# An antibody Fv against a glutathione S-transferase

Our target was a glutathione S-transferase from Candidatus Liptonbacteria, possibly a single domain of it: MQTKKQNQKIILHACTKADWQKAQKDQEYKVSSLDSEGFIHCSEADTIIGVANSHWKGRLDLVLLIIDSVKVKSEIKYELDPKGGKIYPHIYGPLNLDAVIKVKDFLPNSNGIFDKSSLSFLKTKTAV

Our starting Fv, numbered sequentially along each chain: VH: EVQLQQSGPELVKPGASVKMSCKASGYDFTKHPTHWVKQKPGQGLEWIGYIHYYYGRIKYNEKFKGKATLTSDKSSSTAYMELSSLTSEDSAVYYCARSYVMDYWGQGTLVTVSA VL: DIVMTQSPATLSVTPGDRVSLSCRASQSIGSYLHWYRQKSHESPRLLIKYATTLVSGIPSRFSGSGSGSDFTLSINSVEPEDVGVYYCQNSYNQTFTFGSGTKLEIK

Co-folded model of the target and the binder:
């Protein structure tokens, strides 16, 4: 018998609220990086903050897509970023929405910097 | 507006080399791969390779390794392809195209290899 | 490498006909299949990306279907301007191979 969520690999993608709303109308998520690079840029919990501070400091219009990688229909490749030296998940094709298990506001702190408080919704719940 | 402007036609002799250009405008050249595609007269399309400035990545169709050399220049937003050791089999129109899905194409460069 | 097989080689139709152009990959390529039209003396033009996604500005009479290894481009009512050669193109695993094309003609 499979164990709970610990056996699922969660990957993360930040986008604007407007882009997410468009995806809900289209019934799939597509982003410009598919056209330009052939994949959707994703992160894991330990890399998303660095990515956010590199690209989106001060943005207040972002949501975070919490994605169950097992449900993603397009191929996922874990690839080295040559400039940062870290490995990131890349979704090679459009993202089916049933793979998105949660959508949360993705907000920086009062100084416009993303930190661990931006991911507080991902904390492991305490055992009762 | 996205545009890819290619260099003009070339008439060259067998055994020579030719270098053609593809100047990009209307987008960030460094973040989109530039592909090169061959089309012989009356025939189909054949992918040669791509160059991606941001990743420092060049990938070739194995058939064109040693024949084609891809370079680019960030300051001019220009991609280049050099064809070496030309034969009559290299007479074709050569297109450049932008992005992974090749959404915009140049007008083509005609290369004629004539003895 | 991945071979892309298109059929038929030539398709002659009457305006208003519904037509289907076939493309088969020699192995599964998921949805990494794109369709282009090339009119005489012009560069190719992207019509459909990722098997089914209609490109902005392309008429809605064009549609794409399929996944894996079998793909179809459909035109639900052919118009005279649709004359040209249609190419399918694989982009799976950073390989980029074109089919041999289907020439669409009007009778």
């Amino acid at each position: 018998m499979q164990t709970k969520k610990q056996n699922q690999k969660i990957i993360l993608h930040a986008c604007t609220k407007a882009d997410w709303q468009k995806a809900q109308k289209d019934q799939e998520y597509k982003v410009s990086s598919l056209d330009s690079e052939g994949f959707i840029h994703c992160s894991e919990a330990d890399t998303i903050i660095g990515v956010a501070n590199s690209h989106w400091k001060g943005r207040l219009d972002l949501v975070l897509l919490i994605i169950d990688s097992v449900k993603v229909k397009s191929e996922i490749k874990y690839e080295l970023d040559p400039k940062g030296g870290k490995i990131y998940p890349h979704i090679y094709g459009p993202l089916n929405l049933d793979a998105v298990i949660k959508v949360k506001d993705f907000l920086p702190n009062s100084n416009g910097i993303f930190d661990k408080s931006s991911l507080s919704f991902l904390k492991t719940k305490t055992a009762v | 507006e996205v545009q890819l402007q290619q260099s003009g036609p070339e008439l060259v002799k067998p055994g020579a080399s030719v270098k053609m250009s593809c100047k990009a405008s209307g987008y960030d050249f460094t973040k989109h791969p530039t592909h090169w595609v061959k089309q012989k007269p009356g025939q189909g399309l054949e992918w040669i390779g791509y160059i991606h400035y941001y990743y420092g990545r060049i990938k070739y169709n194995e058939k064109f390794k040693g024949k084609a050399t891809l370079t680019s220049d960030k300051s001019s937003s220009t991609a280049y392809m050099e064809l070496s050791s030309l034969t009559s089999e290299d007479s074709a129109v050569y297109y450049c195209a932008r992005s992974y899905v090749m959404d915009y194409w140049g007008q083509g460069t005609l290369v004629t290899v004539s003895a | 490498d991945i071979v892309m097989t298109q059929s038929p080689a030539t398709l002659s139709v009457t305006p208003g006909d519904r037509v289907s152009l076939s493309c088969r990959a020699s192995q599964s390529i998921g949805s990494y299949l794109h369709w282009y039209r090339q009119k005489s003396h012009e560069s190719p033009r992207l019509l459909i990306k990722y098997a089914t996604t209609l490109v902005s500005g392309i008429p809605s009479r064009f549609s794409g279907s399929g996944s894996g290894s079998d793909f179809t481009l459909s035109i639900n009512s052919v118009e005279p301007e649709d004359v040209g050669v249609y190419y399918c193109q694989n982009s799976y695993n950073q390989t980029f191979t074109f089919g041999s094309g289907t020439k669409l003609e009007i009778k």

Nobody measured binding here, and every structure and effect you will see came from a prediction model.

## 1. Heavy-chain H52F/Y100S and light-chain L33F

We began with three mutations at once. Heavy-chain H52 only grazed target E37. Heavy-chain Y100, in CDR-H3, made backbone-to-backbone hydrogen bonds with target D35 and S36 and rested against E37 and G38. Light-chain L33 had no steady contact.

With all three, predicted engagement was greatly enhanced, and this candidate became the current lead. F52 packed against target E37, S100 kept only the backbone bonds, and F33 stayed out of contact. The new packing may have helped, but this candidate alone could not apportion the credit.

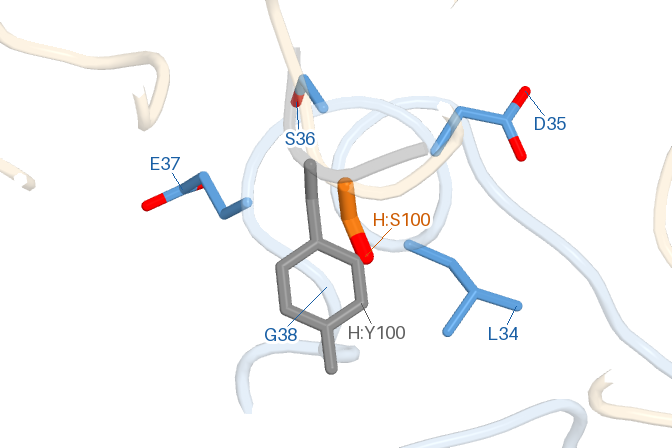
Heavy-chain Y100S beside target residues L34 to G38, with the old side chain in gray, the new one in orange and the target in blue. These views use one predicted model apiece and draw its polar contacts as dashes; only those that persist from model to model count as bonds in the text.

## 2. Heavy-chain S99G

Next door in CDR-H3, S99 lay against target S36, and S99G removed its side chain.

Predicted binding worsened sharply, so we kept the serine. The model could no longer place the antibody with confidence. Glycine's flexibility may have loosened a loop that gripped the target through its backbone.

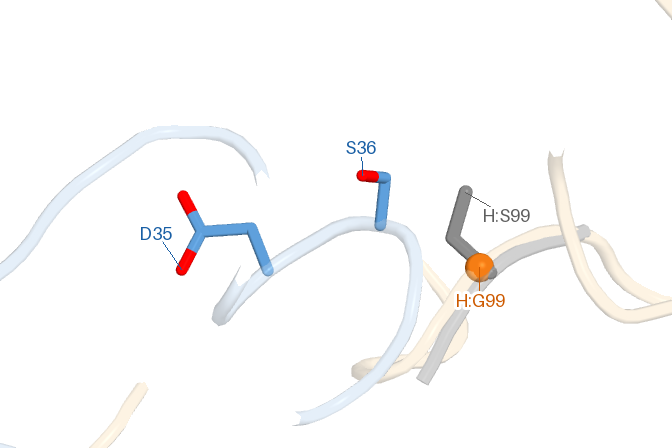
Heavy-chain S99G, laid onto the earlier design's pose, with target D35 and S36.

## 3. Light-chain Y32H

In CDR-L1, Y32 hydrogen-bonded to target S74 and the backbone of Y92 and G93, and packed along Y92, G93 and P94.

The histidine variant was predicted to bind more tightly than the current lead, and replaced it. Yet H32 kept only the packing on target G93 and P94. Perhaps a smaller ring sat more comfortably there, but the contacts did not explain the gain.

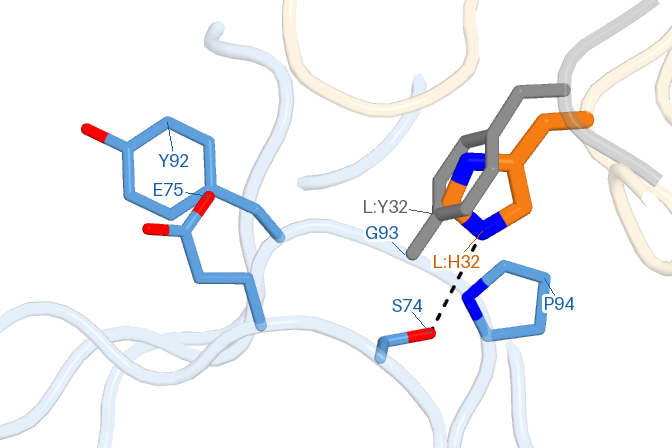
Light-chain Y32H with target S74, E75, Y92, G93 and P94.

## 4. Heavy-chain P33H

P33, in CDR-H1, just brushed target S36 and E37.

With histidine there, predicted engagement was preserved, and the current lead stood. H33 made a backbone-to-backbone bond with target S36, hydrogen-bonded to the backbone of E37 and packed against that residue. Meanwhile, heavy-chain S99 lost its contact with target S36, so the gains and the loss may have cancelled.

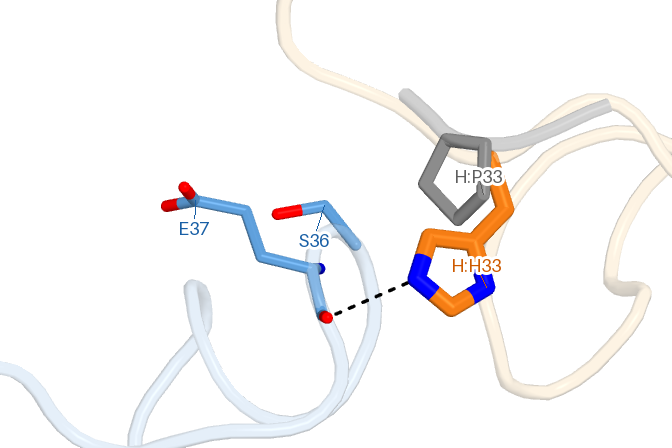
Heavy-chain P33H next to target S36 and E37.

## 5. Heavy-chain S100K and light-chain Y50L

Heavy-chain S100 held the backbone bonds to target D35 and S36. Light-chain Y50, in CDR-L2, packed against target K30, L34 and P94 and hydrogen-bonded to the backbone of L34.

Modelled binding with this pair fell steeply, and we dropped it. No reliable pose emerged. Lysine might have looked attractive near target D35 and E37, but it may have fitted poorly, while leucine lacked tyrosine's ring and hydroxyl. Either mutation could have been responsible.

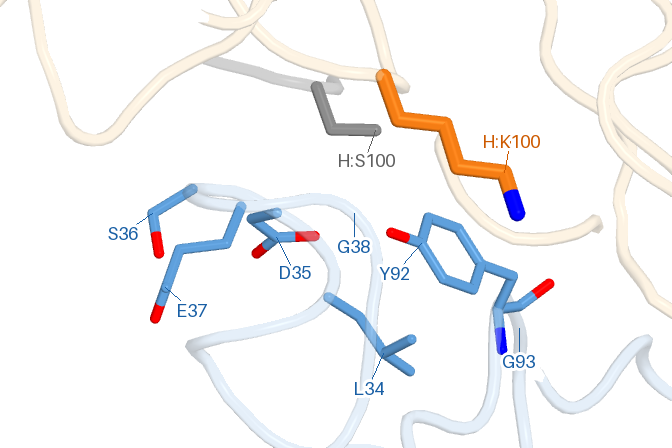
Heavy-chain S100K with target residues L34 to G38, Y92 and G93.

## 6. Heavy-chain S99Q/S100A and light-chain K49T

Here heavy-chain S99 touched target S36, and S100 bonded to the backbone of target D35 and S36. Light-chain K49, a framework residue, packed against target D35 and formed a salt bridge with it.

This variant was predicted to bind far less tightly than the current lead and was set aside. Its placement was uncertain. Threonine could not supply the charge for that salt bridge, and glutamine may have crowded the loop, though we could not separate the three effects.

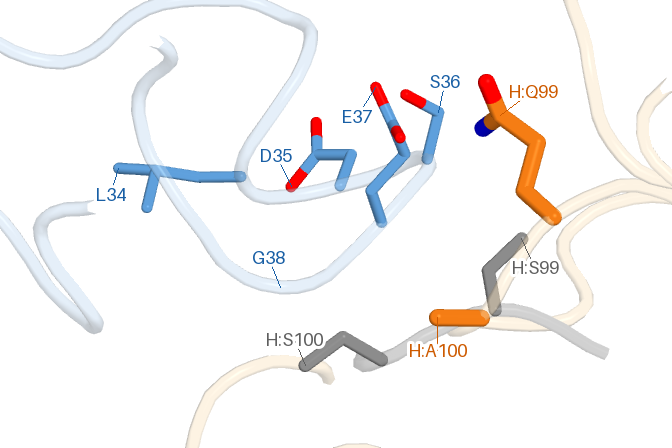
Heavy-chain S99Q/S100A alongside target residues L34 to G38.

## 7. Heavy-chain S100T and light-chain Y50R

Again we had heavy-chain S100, bonded to the backbone of target D35 and S36, and light-chain Y50, lying against target K30, L34 and P94.

When the binder took on threonine and arginine, its predicted engagement was much the same, so neither was carried forward. T100 kept the backbone bonds, added hydrogen bonds to the backbone of target S36, E37 and G38, and packed on G38. R50 gained a salt bridge to target D35, but lost the L34 and P94 contacts and brought positive charge close to K30. It looked like an even trade.

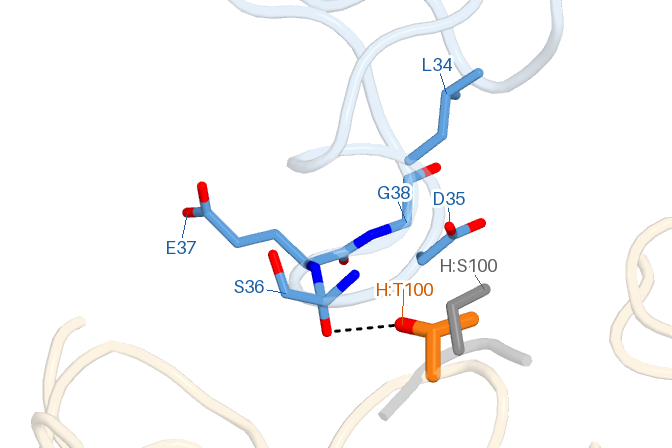
Heavy-chain S100T against target residues L34 to G38.

## 8. Light-chain S31N

In CDR-L1, S31 hydrogen-bonded to target E28. Asparagine offered another polar side chain, a little larger.

Binding with S31N was computed to be much worse, and the serine stayed. There was no trustworthy pose to inspect, but my inference is that this spot depended on the short reach of a hydroxyl.

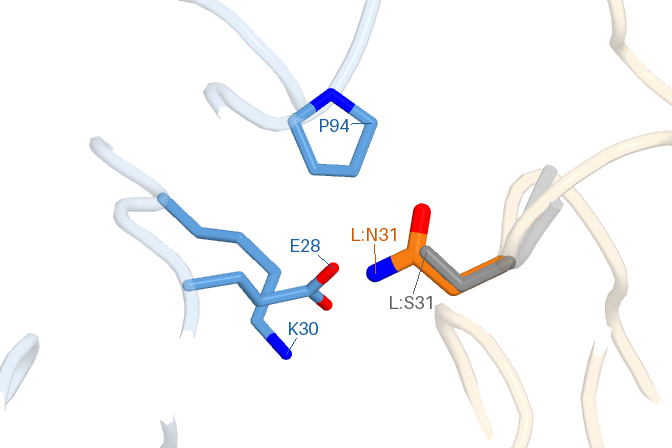
Light-chain S31N, overlaid on the earlier design's pose, with target E28, K30 and P94.

## 9. Heavy-chain S100F

Back in CDR-H3, S100 held target D35 and S36 through its backbone alone.

The phenylalanine variant was predicted to bind more tightly, and became the current lead. F100 kept both backbone bonds and added packing against target E37 and G38. Because glycine has no side chain, G38 plausibly left a surface that a flat ring could cover.

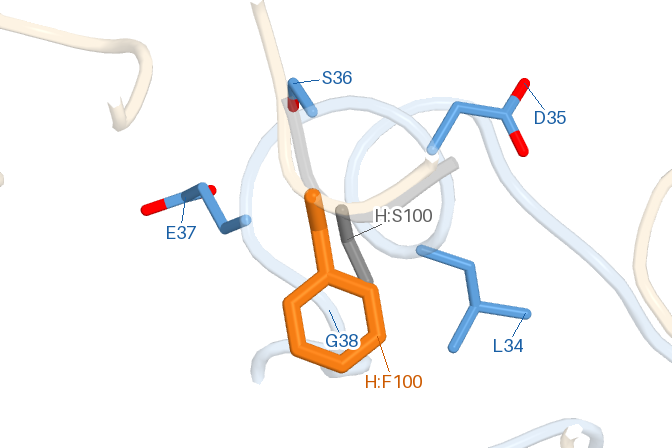
Heavy-chain S100F with target residues L34 to G38.

## 10. Heavy-chain F100Y

F100 now bonded to the backbone of target D35 and S36 and covered E37 and G38. F100Y added a hydroxyl, restoring the starting residue.

With tyrosine, expected engagement was preserved, and we stayed with phenylalanine. The contacts were the same, suggesting that the ring did the work. It also suggested that our first candidate had gained despite Y100S.

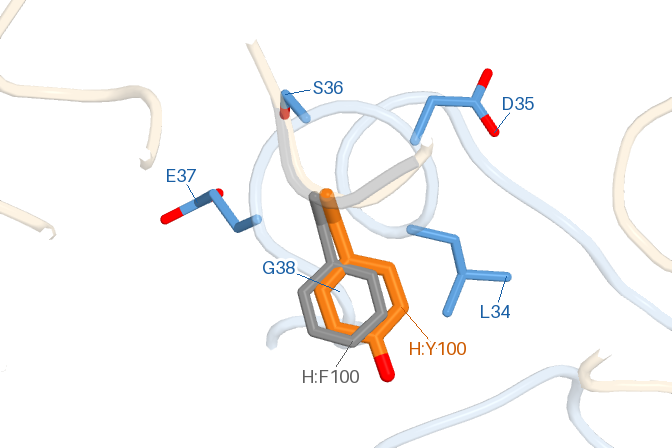
Heavy-chain F100Y beside target residues L34 to G38.

## 11. Heavy-chain Y54V/Y55R

Over in CDR-H2, Y54 hydrogen-bonded to target D81 and packed against D81 and P82, while Y55 lay on target F39 and P82.

Predicted binding with the pair worsened greatly, leaving the current lead in place. V54 barely reached target P82. R55 kept contact with target F39 and gained a salt bridge to E37, but lost P82. Aromatic rings pack well against proline, and the new charge pair apparently could not make up for losing them.

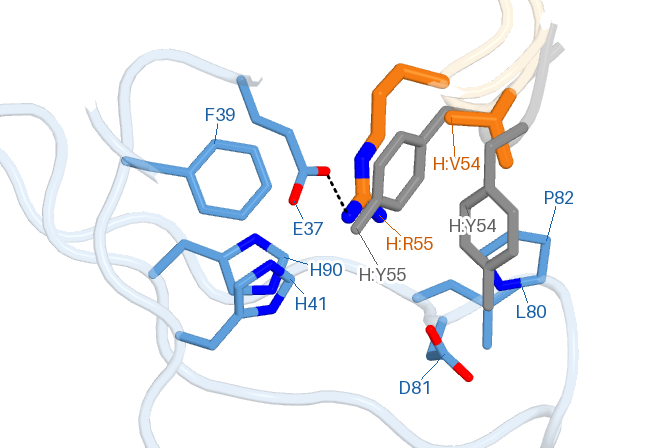
Heavy-chain Y54V/Y55R with target E37, F39, H41, L80, D81, P82 and H90.

## 12. Heavy-chain F52H

F52 packed against target E37, and this mutation returned it to the starting histidine.

The variant was predicted to bind less tightly than the current lead, so F52 remained. H52 made only glancing contact with target E37. This isolated one of our first three mutations and supported a real contribution from phenylalanine, probably because its larger, less polar ring better covered the glutamate's carbon stem.

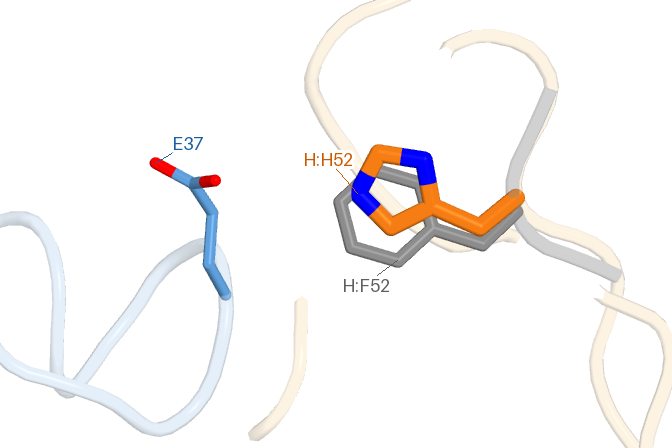
Heavy-chain F52H next to target E37.

## 13. Heavy-chain F52V/Y54F/R57S

These three CDR-H2 residues each had partners on the target: F52 touched E37, Y54 bonded to D81 and packed on D81 and P82, and R57 formed a salt bridge with E79.

With these mutations, predicted engagement was badly impaired, and we discarded them. V52 and S57 had no steady contacts. F54, lacking the hydroxyl, lost target D81 and lay against P82 and K83. Light-chain Q94 picked up a hydrogen bond to target K77, apparently too little to offset the combined losses.

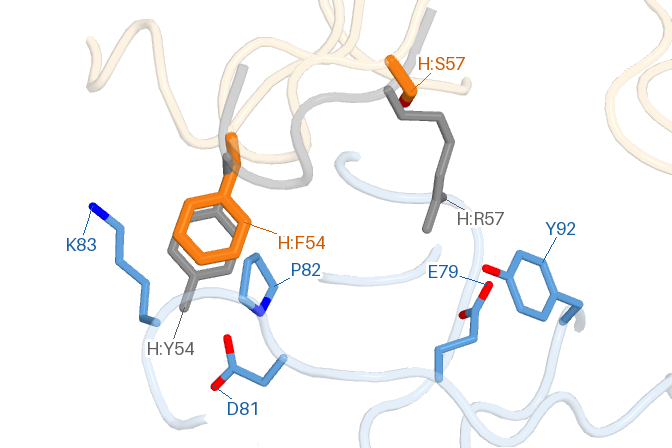
Heavy-chain Y54F/R57S with target E79, D81, P82, K83 and Y92.

## 14. Heavy-chain F52L/Y54W

Once more, F52 rested on target E37, and Y54 engaged target D81 and P82.

Modelled binding with leucine and tryptophan dropped a long way, and the current lead was unchanged. L52 made no steady contact, hinting that hydrophobicity alone was not enough. W54 still hydrogen-bonded to target D81, but its packing shifted to P82 and K83. Either change may have contributed.

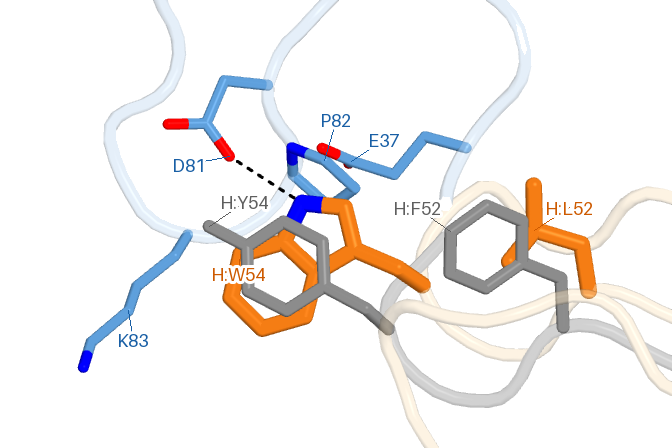
Heavy-chain F52L/Y54W with target E37, D81, P82 and K83.

## 15. Heavy-chain F52T/Y55W

This candidate changed F52, on target E37, together with Y55, on target F39 and P82.

It was predicted to bind less tightly than the current lead and was not kept. T52 lost steady contact. W55 hydrogen-bonded to target E37 and spread across F39, D81, P82 and H90, and light-chain Q94 gained a bond to target K77. Losing F52 may have outweighed all that, but we never saw tryptophan's effect alone.

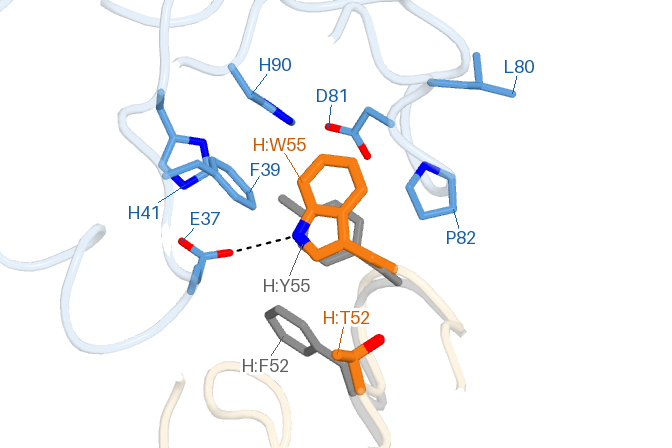
Heavy-chain F52T/Y55W among target E37, F39, H41, L80, D81, P82 and H90.

## 16. Heavy-chain F52K

F52's partner, target E37, was acidic, and lysine offered it an opposite charge.

With F52K, predicted engagement was impaired, and phenylalanine stayed. K52 formed no salt bridge and only skimmed target E37 and Y92. Elsewhere, heavy-chain Y54 gained packing on target K83, while heavy-chain R57 came near the like charge of target K77. Position 52 seemed to reward shape over charge.

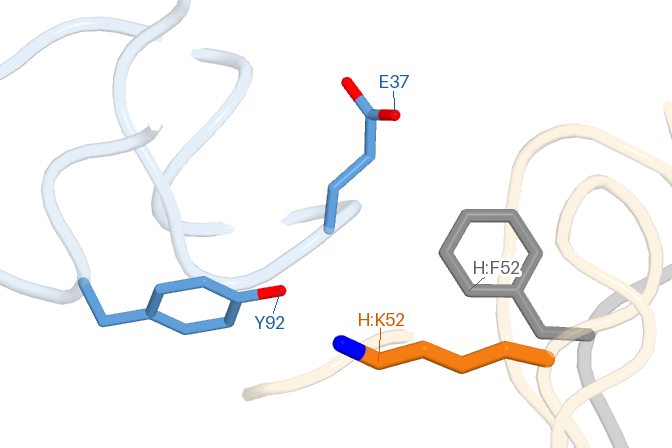
Heavy-chain F52K with target E37 and Y92.

## 17. Light-chain G30L/N93R

G30, in CDR-L1, had no steady contact, and N93, in CDR-L3, hardly reached target E75.

Predicted binding with the pair improved, making it the current lead. L30 packed against target K73, and R93 formed a salt bridge with target E75. Longer side chains seemed to reach a little-used loop of the target, though neither mutation was tested alone.

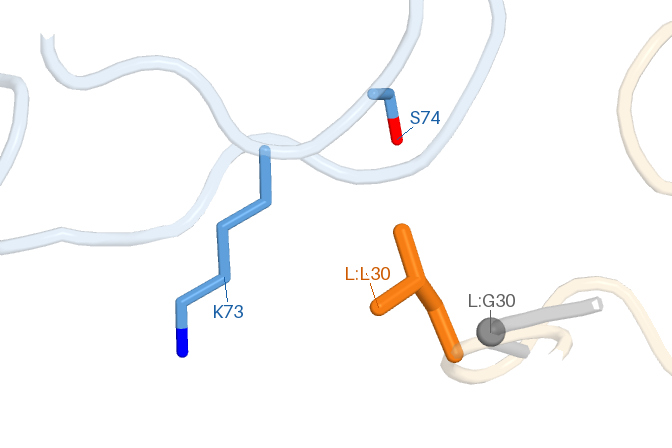
Light-chain G30L beside target K73 and S74.

## What this target wanted

That candidate was the best overall, with a confidently modelled interface and predicted binding far better than at the start. It carried heavy-chain H52F/Y100F and light-chain G30L/Y32H/L33F/N93R.

Its sequence was: VH: EVQLQQSGPELVKPGASVKMSCKASGYDFTKHPTHWVKQKPGQGLEWIGYIFYYYGRIKYNEKFKGKATLTSDKSSSTAYMELSSLTSEDSAVYYCARSFVMDYWGQGTLVTVSA VL: DIVMTQSPATLSVTPGDRVSLSCRASQSILSHFHWYRQKSHESPRLLIKYATTLVSGIPSRFSGSGSGSDFTLSINSVEPEDVGVYYCQNSYRQTFTFGSGTKLEIK

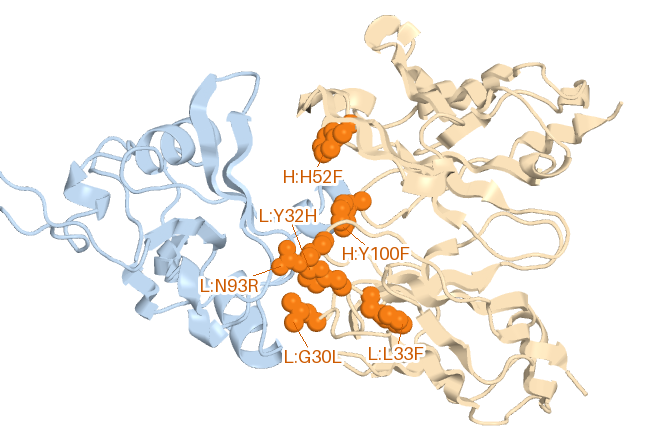
The whole final complex, with the target in pale blue, the binder in pale orange and side chains that differ from the start as orange spheres.

So what did the predictions favor? At the center, they favored heavy-chain residues 100 and 101 bonding to the backbone of target D35 and S36, with serine at 99 and phenylalanine or tyrosine at 100 covering target E37 and G38. Light-chain K49 supplied a salt bridge to target D35.

In heavy-chain CDR-H2, they favored phenylalanine at 52, against target E37. The best design also kept tyrosines at 54 and 55 around target P82, and arginine at 57 opposite target E79, although those were only changed in combinations.

On the light chain, they favored serine at 31 for target E28 and histidine at 32 near target S74 and G93. Y50 stayed against target K30, L34 and P94, and the L30/R93 pair extended the interface to target K73 and E75.

They argued against glycine at heavy-chain 99, asparagine at light-chain 31, and giving up heavy-chain F52, since every candidate that replaced it lost ground. They also cautioned against trading well-packed rings for charges: the new salt bridge that came with a predicted gain was added where there had been almost no contact to lose.